# Antibody mutations against the DnaA helix-turn-helix domain

Target, the alphaproteobacterial DnaA helix-turn-helix domain: MSGYDIRKLALTPAQKILSEVADRHGLTVADLRGRSRGTTIVRARQEAMYRLRAELTLSCPTVAGVINRDHTTVSHGAHAHADRHGLPKTWRTREAR

Starting antibody Fv: VH: QVQLVQSGAEVKKPGSSVKVSCKASGGTFLNYVFSWVRQAPGQGLEWMGWILVVFDTTNYAQKFQGRVIITADESSNTAYMELNSLKSEDTAVYYCAKLGVDLSYKKSDDNDDVFEIWGQGTMVTVSS VL: DIVLTQTPLSLPVSLGDQASISCRSSQSVLDSDGYNELHWYLQKPGQSPKLLIYKASNRFSGVPDRFSGSGSGTDFTLKISRVEAEDLGVYFCSQGFFIHPYTFGAGTKLELK

In silico complex, binder last:
């Protein structure tokens, strides 16, 4: 077990999604939750917002806390990512599907 | 199923600080949001702030900004609220409460944003 | 800051009466999912507050069906169809959702005439 990261096994589902998205983009979770505004970072955040909304069915306010953003930014970001990649919008809202 | 047990009553002098603890039992502490709400004698409820434990992220009511520090200790499953520079008007019962949000797994988010479970309250008296 | 105005502040009743409590917010309480983040709590004498109604109209687990909430936008109402002794206490409306600051109304004391 020495080559296996015990911290990854202890991560919450939300932390796992953030870590995976950050890794895919060569970023850290702190980068995703931080203030940087480059196109690459903004798109990585939107991917994380989408996955948190679609895979964990978290509310926009809850995702906003997880990624350290405003809830309207989360709503826009998840939609933008889904539209960019032709992905389903399966989250629970009064306006969803 | 989750229970919140707070520290005992405190008597403090003006200008000092108080730190109230809130120990959670049951559930997964790291995945919770804890909020602090106070109530002066005969008065209504005042929200003070919350902490998202997993990211150590806090949000404080503007009235308390600069005087309140909310922390959490995962190893002891305990949330803390420290209020500095105490005044007589800080005499109140201080409550901790857990929001409904739980980051452990997928769930329906019907009650995420409400104070679902409350501690018993801690009376803090500030007098000379 | 969203200000919540509760009316009345004191509501004397006889047991068995219908009771109605109003909460008006200074701004919309809708979140980005389209839910009204307006909630109701009851604080019985000597006890901590307890959740009754969340997101305007949803009864929390264990809350009797004589309690109902309604409203949208800025105007919300809590009704008790038939007041019982255990319903006496102070009712607070609250607004907020996780990422934003929470505020409370001043409370409505439901008490015997």
């Amino acid at each position: 077990m020495s080559g296996y990261d015990i911290r990854k096994l202890a991560l919450t589902p939300a932390q796992k999604i953030l870590s995976e998205v950050a890794d895919r983009h060569g970023l850290t979770v702190a980068d995703l939750r931080g203030r940087s505004r480059g196109t690459t970072i903004v798109r990585a955040r939107q991917e994380a917002m989408y996955r948190l909304r679609a895979e964990l069915t978290l509310s926009c306010p809850t995702v906003a806390g997880v990624i350290n953003r405003d809830h309207t930014t989360v709503s826009h970001g998840a939609h933008a990512h889904a539209d960019r990649h032709g992905l389903p919008k399966t989250w629970r809202t009064r306006e969803a599907r | 199923q989750v229970q919140l047990v707070q520290s005992g009553a405190e008597v403090k002098k003006p200008g000092s600080s108080v730190k109230v603890s809130c120990k959670a039992s049951g559930g997964t502490f790291l995945n919770y949001v804890f909020s602090w709400v106070r109530q002066a004698p005969g008065q209504g409820l005042e929200w003070m702030g919350w902490i998202l434990v997993v990211f150590d992220t806090t949000n404080y009511a503007q009235k308390f900004q600069g005087r309140v520090i909310i922390t959490a200790d995962e190893s002891s499953n305990t949330a803390y609220m420290e209020l500095n520079s105490l005044k007589s008007e800080d005499t109140a019962v201080y409550y901790c409460a857990k929001l409904g949000v739980d980051l452990s797994y997928k769930k329906s988010d019907d009650n995420d944003d409400v104070f679902e479970i409350w501690g018993q309250g801690t009376m803090v008296t500030v007098s000379s | 800051d969203i200000v919540l105005t509760q009316t009345p502040l004191s509501l004397p009743v006889s047991l068995g009466d219908q009771a109605s409590i109003s909460c008006r917010s200074s701004q919309s309480v809708l979140d980005s999912d389209g839910y009204n983040e307006l909630h109701w709590y009851l604080q019985k004498p000597g006890q901590s507050p307890k959740l009754l109604i969340y997101k305007a109209s949803n009864r929390f687990s264990g809350v009797p069906d004589r309690f109902s909430g309604s409203g949208s936008g800025t105007d919300f109402t809590l009704k008790i169809s038939r007041v019982e002794a255990e319903d006496l206490g102070v009712y607070f409306c609250s607004q907020g959702f996780f990422i934003h600051p929470y505020t409370f109304g001043a409370g409505t004391k439901l008490e015997l005439k």

Numbering is sequential along each chain. The heavy chain initially meets target Gln15, Leu18, Arg33, Leu56, Thr62 and Val66, while the light chain covers target Arg53, Arg94 and residues between Cys60 and His71. All structures and binding effects here are computed, not measured. Each candidate is compared with the parent sequence, the best design so far.

## Candidate 1

Heavy-chain p.Asp109Gln alters a residue that grazes target Arg92, and light-chain p.Asp31Tyr one that rests on target Pro61. The predicted verdict is a greatly impaired binder.

No reliable pose emerges. Removing two negative charges may be costly against this arginine-rich target.

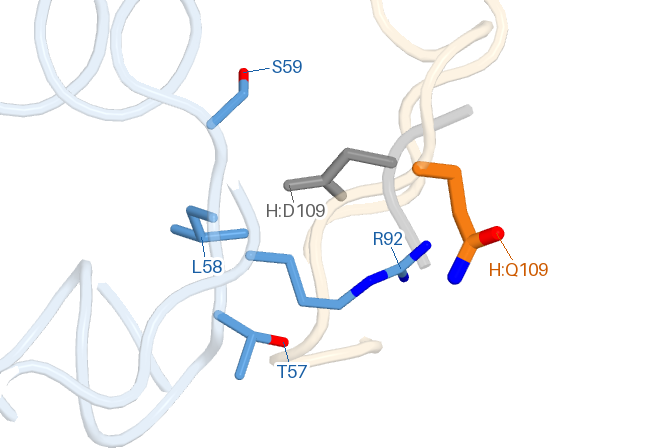
Heavy-chain p.Asp109Gln, overlaid on the parent's pose near target Leu58 and Arg92, with old side chains gray, new ones orange and target residues blue. Here and below, any dashes link polar atoms that lie close in one sampled model; the description keeps to bonds found in a majority of the models.

## Candidate 2

Light-chain p.Gly34Pro falls at the edge of target Arg94, and light-chain p.Phe98Val replaces a ring lying against target Thr62 and Gly65. Predicted binding goes down sharply.

The complex cannot be modelled with confidence. Proline may distort CDR-L1, or valine may be too short to cover the target helix.

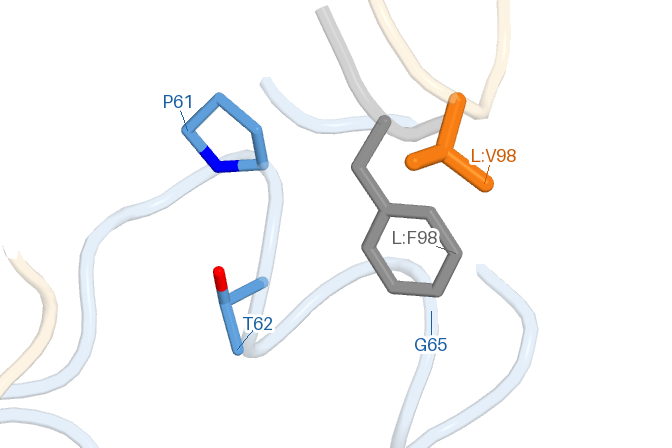
Light-chain p.Phe98Val, overlaid on the parent's pose near target Thr62 and Gly65.

## Candidate 3

Heavy-chain p.Leu103Phe and p.Tyr105Val change residues that respectively pack against target Val66 and brush Pro13. Light-chain p.Ile99Gly removes a side chain resting on target Ala64, and p.His100Leu one that hydrogen-bonds to target Asp70 and touches His71. In silico, affinity declines steeply.

The pose is uncertain. Lost light-chain packing and hydrogen bonding are plausible causes, but the mutations cannot be separated.

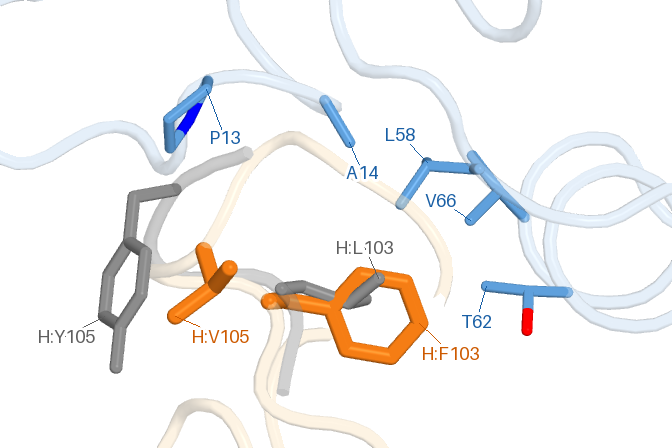
Heavy-chain p.Leu103Phe and p.Tyr105Val, overlaid on the parent's pose near target Pro13 and Val66.

## Candidate 4

The heavy chain receives p.Leu52Phe, p.Leu103Phe, p.Tyr105Leu and p.Ser108His. Leu103 packs against target Val66, whereas Leu52 only skims target Gly65 and Val66, Tyr105 target Pro13, and Ser108 target Arg92. Association is predicted to be favored over the parent, and all four mutations carry forward.

Heavy-chain Phe52 now covers target Gly65 and Val66, and Phe103 covers target Thr62 and Val66, while Leu105 stays peripheral. Heavy-chain His108 lies against target Leu56 and Leu58, with backbone hydrogen bonds to Leu56 and Thr57. Fuller coverage of this largely nonpolar surface probably outweighs the packing lost at target Arg33 and by light-chain Phe98 and His100, though no single mutation can be credited.

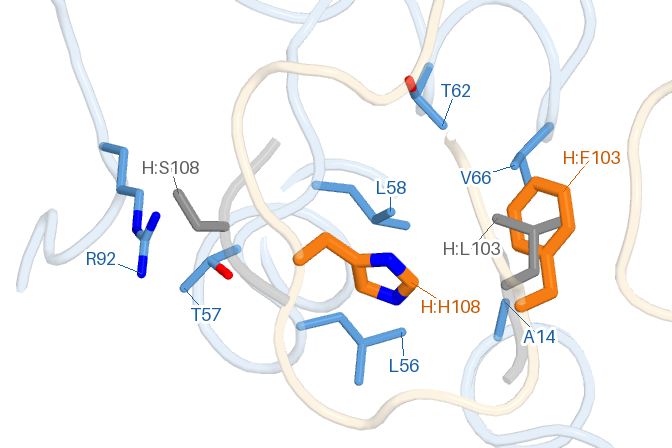
Heavy-chain p.Leu103Phe and p.Ser108His beside target Leu56, Leu58, Thr62 and Val66.

## Candidate 5

Heavy-chain p.Asp109Glu lengthens a residue now salt-bridged to target Arg92, and p.Asp112Leu replaces one hydrogen-bonded to target Ser59 and Thr62. Under these mutations, modelled affinity falls steeply.

Glu109 still touches the arginine but loses the salt bridge, and Leu112 makes no lasting contact. Either loss could matter, since leucine cannot accept hydrogen bonds from the two hydroxyls.

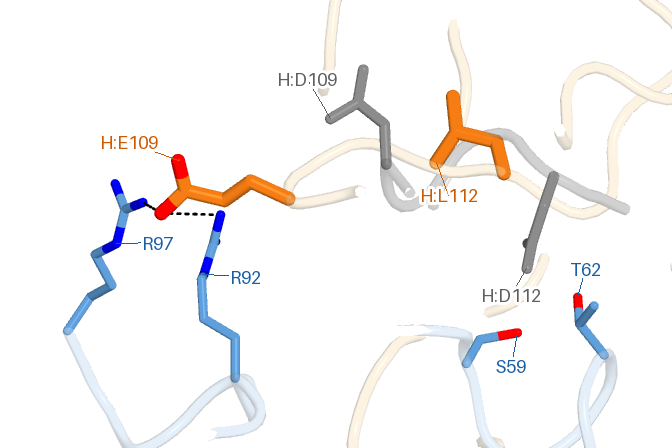
Heavy-chain p.Asp109Glu and p.Asp112Leu beside target Ser59, Thr62 and Arg92.

## Candidate 6

Heavy-chain p.Leu105Pro sits at the fringe of target Pro13. Light-chain p.Ser32Lys replaces a serine that touches target Cys60 and hydrogen-bonds to His71. The computed verdict is a much weaker binder.

No dependable pose results. A long, positive lysine may fit the serine's niche poorly, or proline may strain CDR-H3.

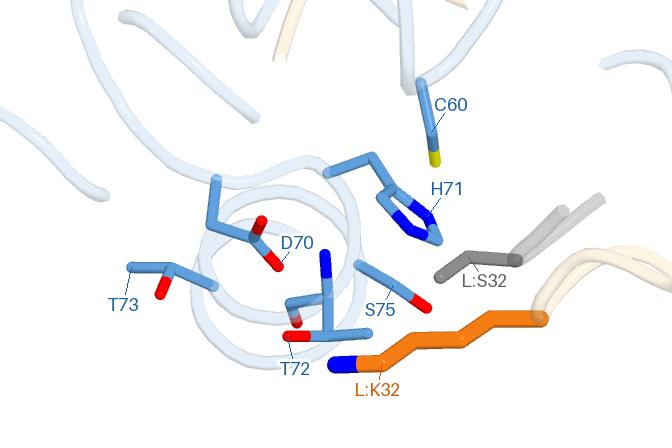
Light-chain p.Ser32Lys, overlaid on the parent's pose near target Cys60 and His71.

## Candidate 7

Light-chain p.Tyr35Arg replaces a ring against target Thr93 and Arg94, and p.Glu37Gln neutralizes a residue just reaching target Pro61. Predicted binding drops markedly.

The antibody's placement is unresolved. Both mutations make it more positive, which probably suits the nearby target arginines poorly.

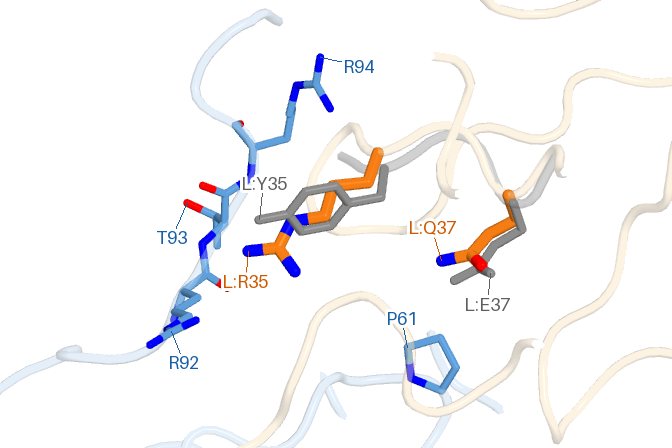
Light-chain p.Tyr35Arg and p.Glu37Gln, overlaid on the parent's pose near target Pro61 and Arg94.

## Candidate 8

Heavy-chain p.Phe103Tyr, p.Lys106Ile and p.Asp112Ser accompany light-chain p.Gly34Gln. Phe103 covers target Thr62 and Val66, and Asp112 hydrogen-bonds to target Ser59 and Thr62. Lys106 skims target Pro13, Glu55 and Leu56, and Gly34 skims target Arg94. In silico, affinity falls far below the parent's.

Tyr103 adds a hydrogen bond to the target Thr62 backbone, Ile106 packs against target Pro13, and Gln34 stays marginal. However, Ser112 disengages and heavy-chain His108 leaves target Leu58. As in candidate 5, losing Asp112 is a likely contributor.

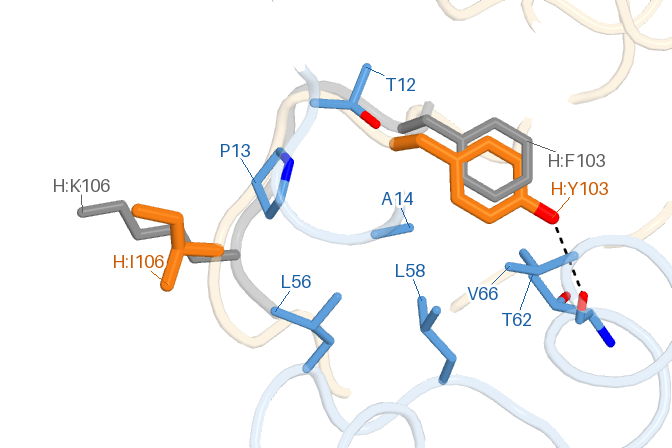
Heavy-chain p.Phe103Tyr and p.Lys106Ile beside target Pro13, Thr62 and Val66.

## Candidate 9

Heavy-chain p.Thr57Trp replaces a hydrogen-bond partner of target Arg33, and light-chain p.Tyr35Gln a ring against target Thr93 and Arg94. Predicted association is on par with the parent, which is retained.

Trp57 packs against Arg33 without the hydrogen bond, and Gln35 keeps contact with Arg94. Both positions appear tolerant, although opposing effects could cancel.

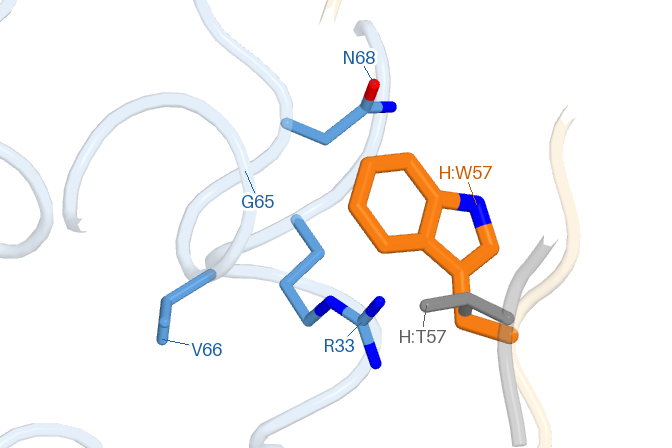
Heavy-chain p.Thr57Trp beside target Arg33 and Val66.

## Candidate 10

Heavy-chain p.Asn31Leu changes a residue in faint contact with target Thr12, and light-chain p.Ile99Asn one nestled against target Ala64 and Gly65. Under this pair, computed affinity goes down substantially.

The modelled pose is unreliable. A polar amide may be a poor replacement for isoleucine on this small nonpolar patch.

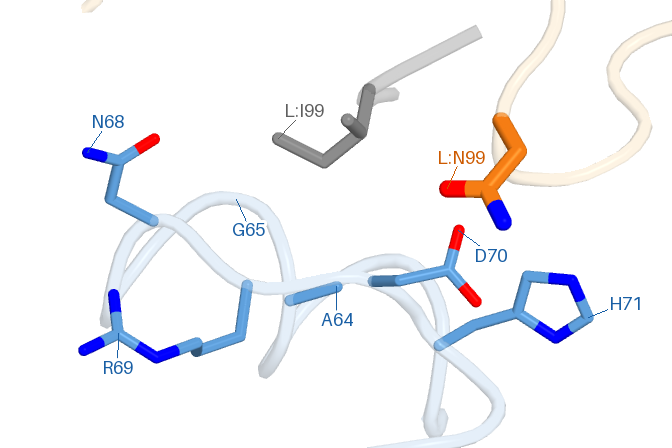
Light-chain p.Ile99Asn, overlaid on the parent's pose near target Ala64 and Gly65.

## Candidate 11

Light-chain p.Asp31Leu and p.Ile99Gln alter the residues lying on target Pro61 and on target Ala64 and Gly65, respectively. The predicted verdict is a severely impaired binder.

Again, no trustworthy pose is found. Glycine, asparagine and glutamine at position 99 may all forfeit isoleucine's packing, but losing the charge of Asp31 could also be responsible.

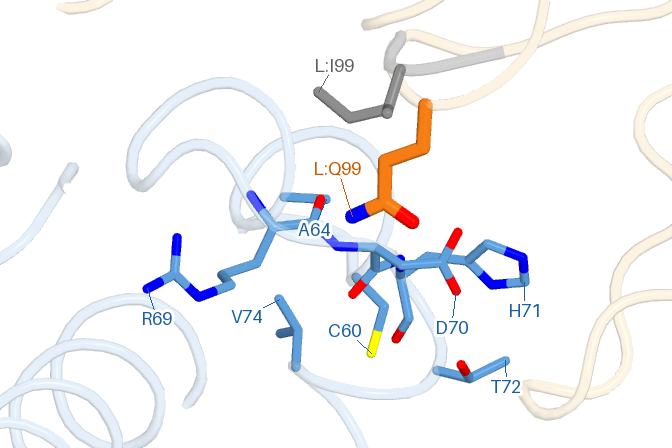
Light-chain p.Ile99Gln, overlaid on the parent's pose near target Ala64 and His71.

## Candidate 12

Heavy-chain p.Lys106Val and p.Asp113Val replace residues that only brush the target, the first at Pro13, Glu55 and Leu56 and the second at Pro61. Modelled binding goes down sharply.

No clear pose emerges, and such faint contacts do not explain the loss. Two β-branched residues might reshape CDR-H3.

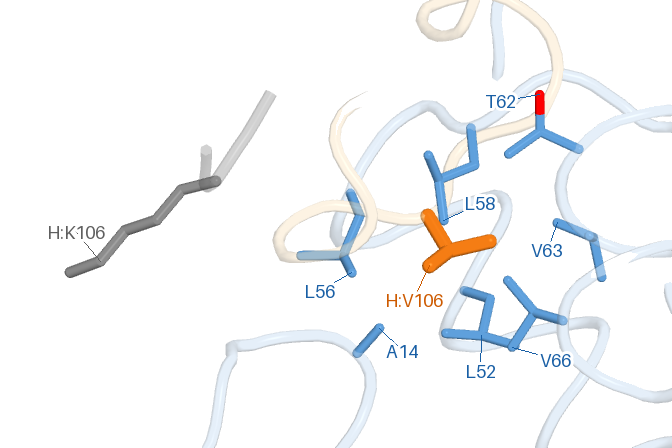
Heavy-chain p.Lys106Val, overlaid on the parent's pose near target Leu56 and Leu58.

## Candidate 13

Light-chain p.Ser32Asn alters the hydrogen-bond partner of target His71. Light-chain p.Asp33Asn neutralizes a residue that forms a salt bridge with target Arg53 and hydrogen bonds with the backbones of Cys60 and Arg94. In silico, affinity declines greatly.

The complex is poorly defined. Asparagine keeps aspartate's shape but not its charge, so the lost salt bridge is a likely cause.

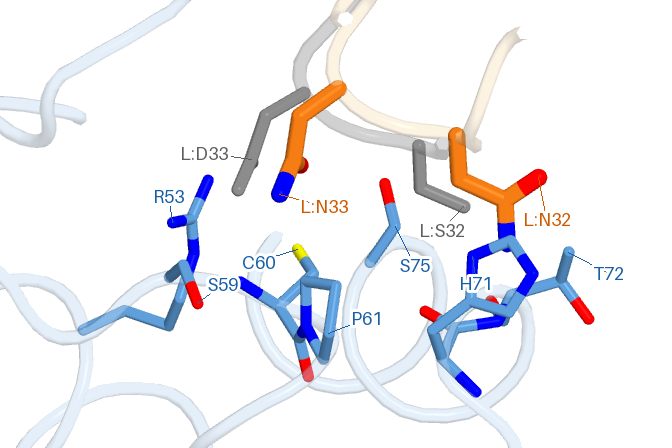
Light-chain p.Ser32Asn and p.Asp33Asn, overlaid on the parent's pose near target Arg53, Cys60 and His71.

## Candidate 14

Heavy-chain p.Asn31His, at the edge of target Thr12, is paired with light-chain p.Ser32Asn, whose serine contacts target Cys60 and His71. Predicted association is favored over the parent, and both mutations are kept.

The pose shifts. Asn32 hydrogen-bonds to target Ser75, while His31 remains peripheral. Heavy-chain Val101 and Phe103 gain packing on target Thr62 and Thr12, respectively, as packing on target Gln15, Leu18 and Pro61 is reduced. The gain may come from this overall reseating. Since Asn32 is accommodated here, p.Asp33Asn becomes the likelier cause of candidate 13's decline.

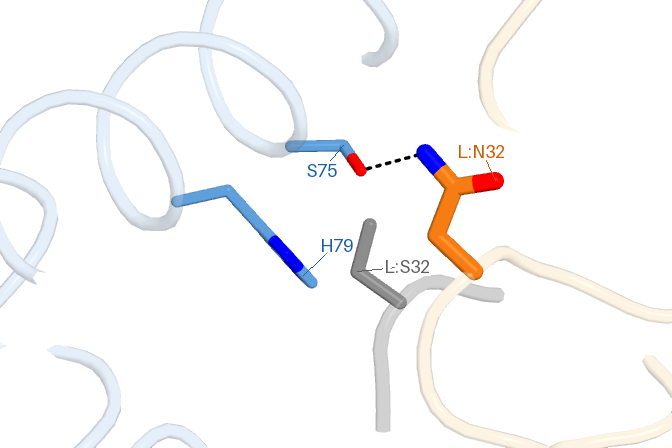
Light-chain p.Ser32Asn near target Ser75 and His79, with the earlier binder overlaid on the new pose.

## Candidate 15

Heavy-chain p.Lys106Pro changes a residue skimming target Pro13, Glu55 and Leu56. Light-chain p.Ile99Thr changes one that, since the shift, only grazes target His71. Under these mutations, predicted affinity goes up, and both carry forward.

The contacts are essentially unchanged and do not explain the gain. Proline may steady CDR-H3 in a way isoleucine and valine cannot, and position 99 may accept a polar residue now that it has left target Ala64.

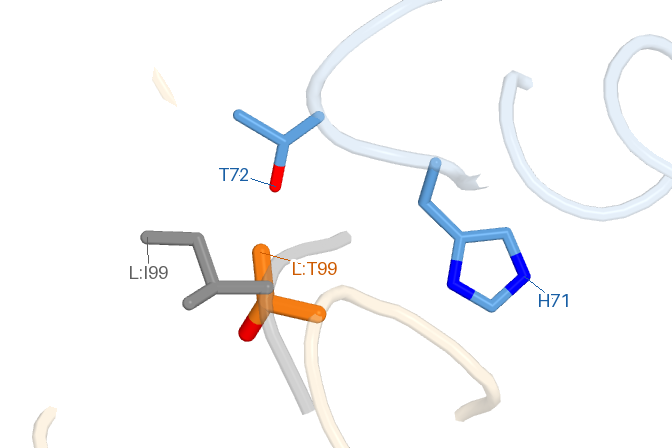
Light-chain p.Ile99Thr beside target His71 and Thr72.

## Candidate 16

Heavy-chain p.Phe52Tyr, p.Val54Asp and p.Asp112Leu accompany light-chain p.Gly34Ala. Phe52 covers target Thr62, Gly65 and Val66, Val54 brushes target Thr12 and Gln15, and Asp112 hydrogen-bonds to target Ser59 and Thr62. Gly34 has no persistent contact. The computed verdict is a far weaker binder.

No credible pose is obtained. Loss of Asp112 is again a suspect, though new polar groups near the packed helix may also contribute.

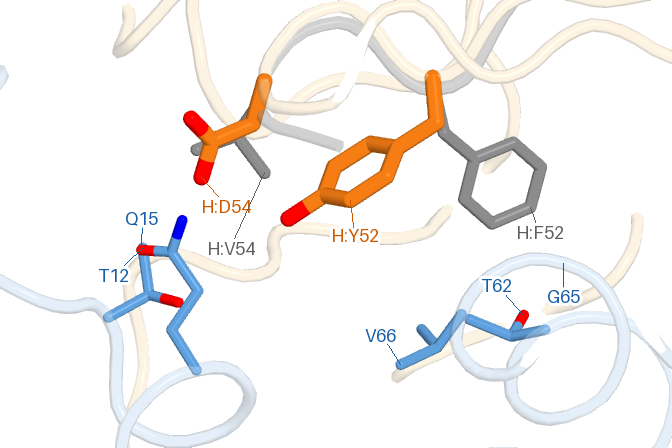
Heavy-chain p.Phe52Tyr and p.Val54Asp, overlaid on the parent's pose near target Gln15, Gly65 and Val66.

## Final design

Candidate 15 is the best overall, with a confidently modelled interface and predicted binding far better than the start. It carries heavy-chain p.Asn31His, p.Leu52Phe, p.Leu103Phe, p.Tyr105Leu, p.Lys106Pro and p.Ser108His, plus light-chain p.Ser32Asn and p.Ile99Thr.

Final sequence: VH: QVQLVQSGAEVKKPGSSVKVSCKASGGTFLHYVFSWVRQAPGQGLEWMGWIFVVFDTTNYAQKFQGRVIITADESSNTAYMELNSLKSEDTAVYYCAKLGVDFSLPKHDDNDDVFEIWGQGTMVTVSS VL: DIVLTQTPLSLPVSLGDQASISCRSSQSVLDNDGYNELHWYLQKPGQSPKLLIYKASNRFSGVPDRFSGSGSGTDFTLKISRVEAEDLGVYFCSQGFFTHPYTFGAGTKLELK

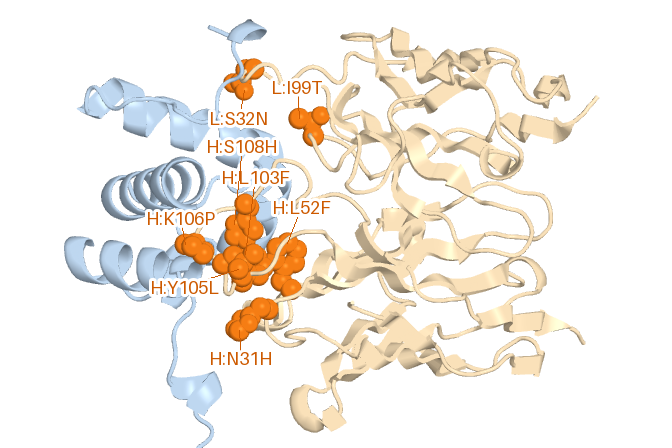
The final complex, with the target pale blue, the binder pale orange and side chains that differ from the start as orange spheres.

## What the predictions favor

The predictions favor aromatic packing around target Val66, supplied by heavy-chain Phe52, Phe55 and Phe103. Heavy-chain His108 adds backbone hydrogen bonds to target Leu56 and Thr57 and packs against Leu58.

Aspartates appear to provide the polar anchors. Heavy-chain Asp112 hydrogen-bonds to target Ser59 and Thr62, supported by Asp113 at Ser59. Light-chain Asp33 forms salt bridges with target Arg53 and, in the final pose, Arg92. Nearby, light-chain Asn32 offers an amide to target Ser75, while Tyr35 and Phe97 lay rings against target Trp91 and His71, respectively.

The predictions disfavor removing these aspartates, adding positive charge to CDR-L1, or shrinking side chains that pack against the target helices. Because every mutation was tested alongside others, these preferences remain inferences.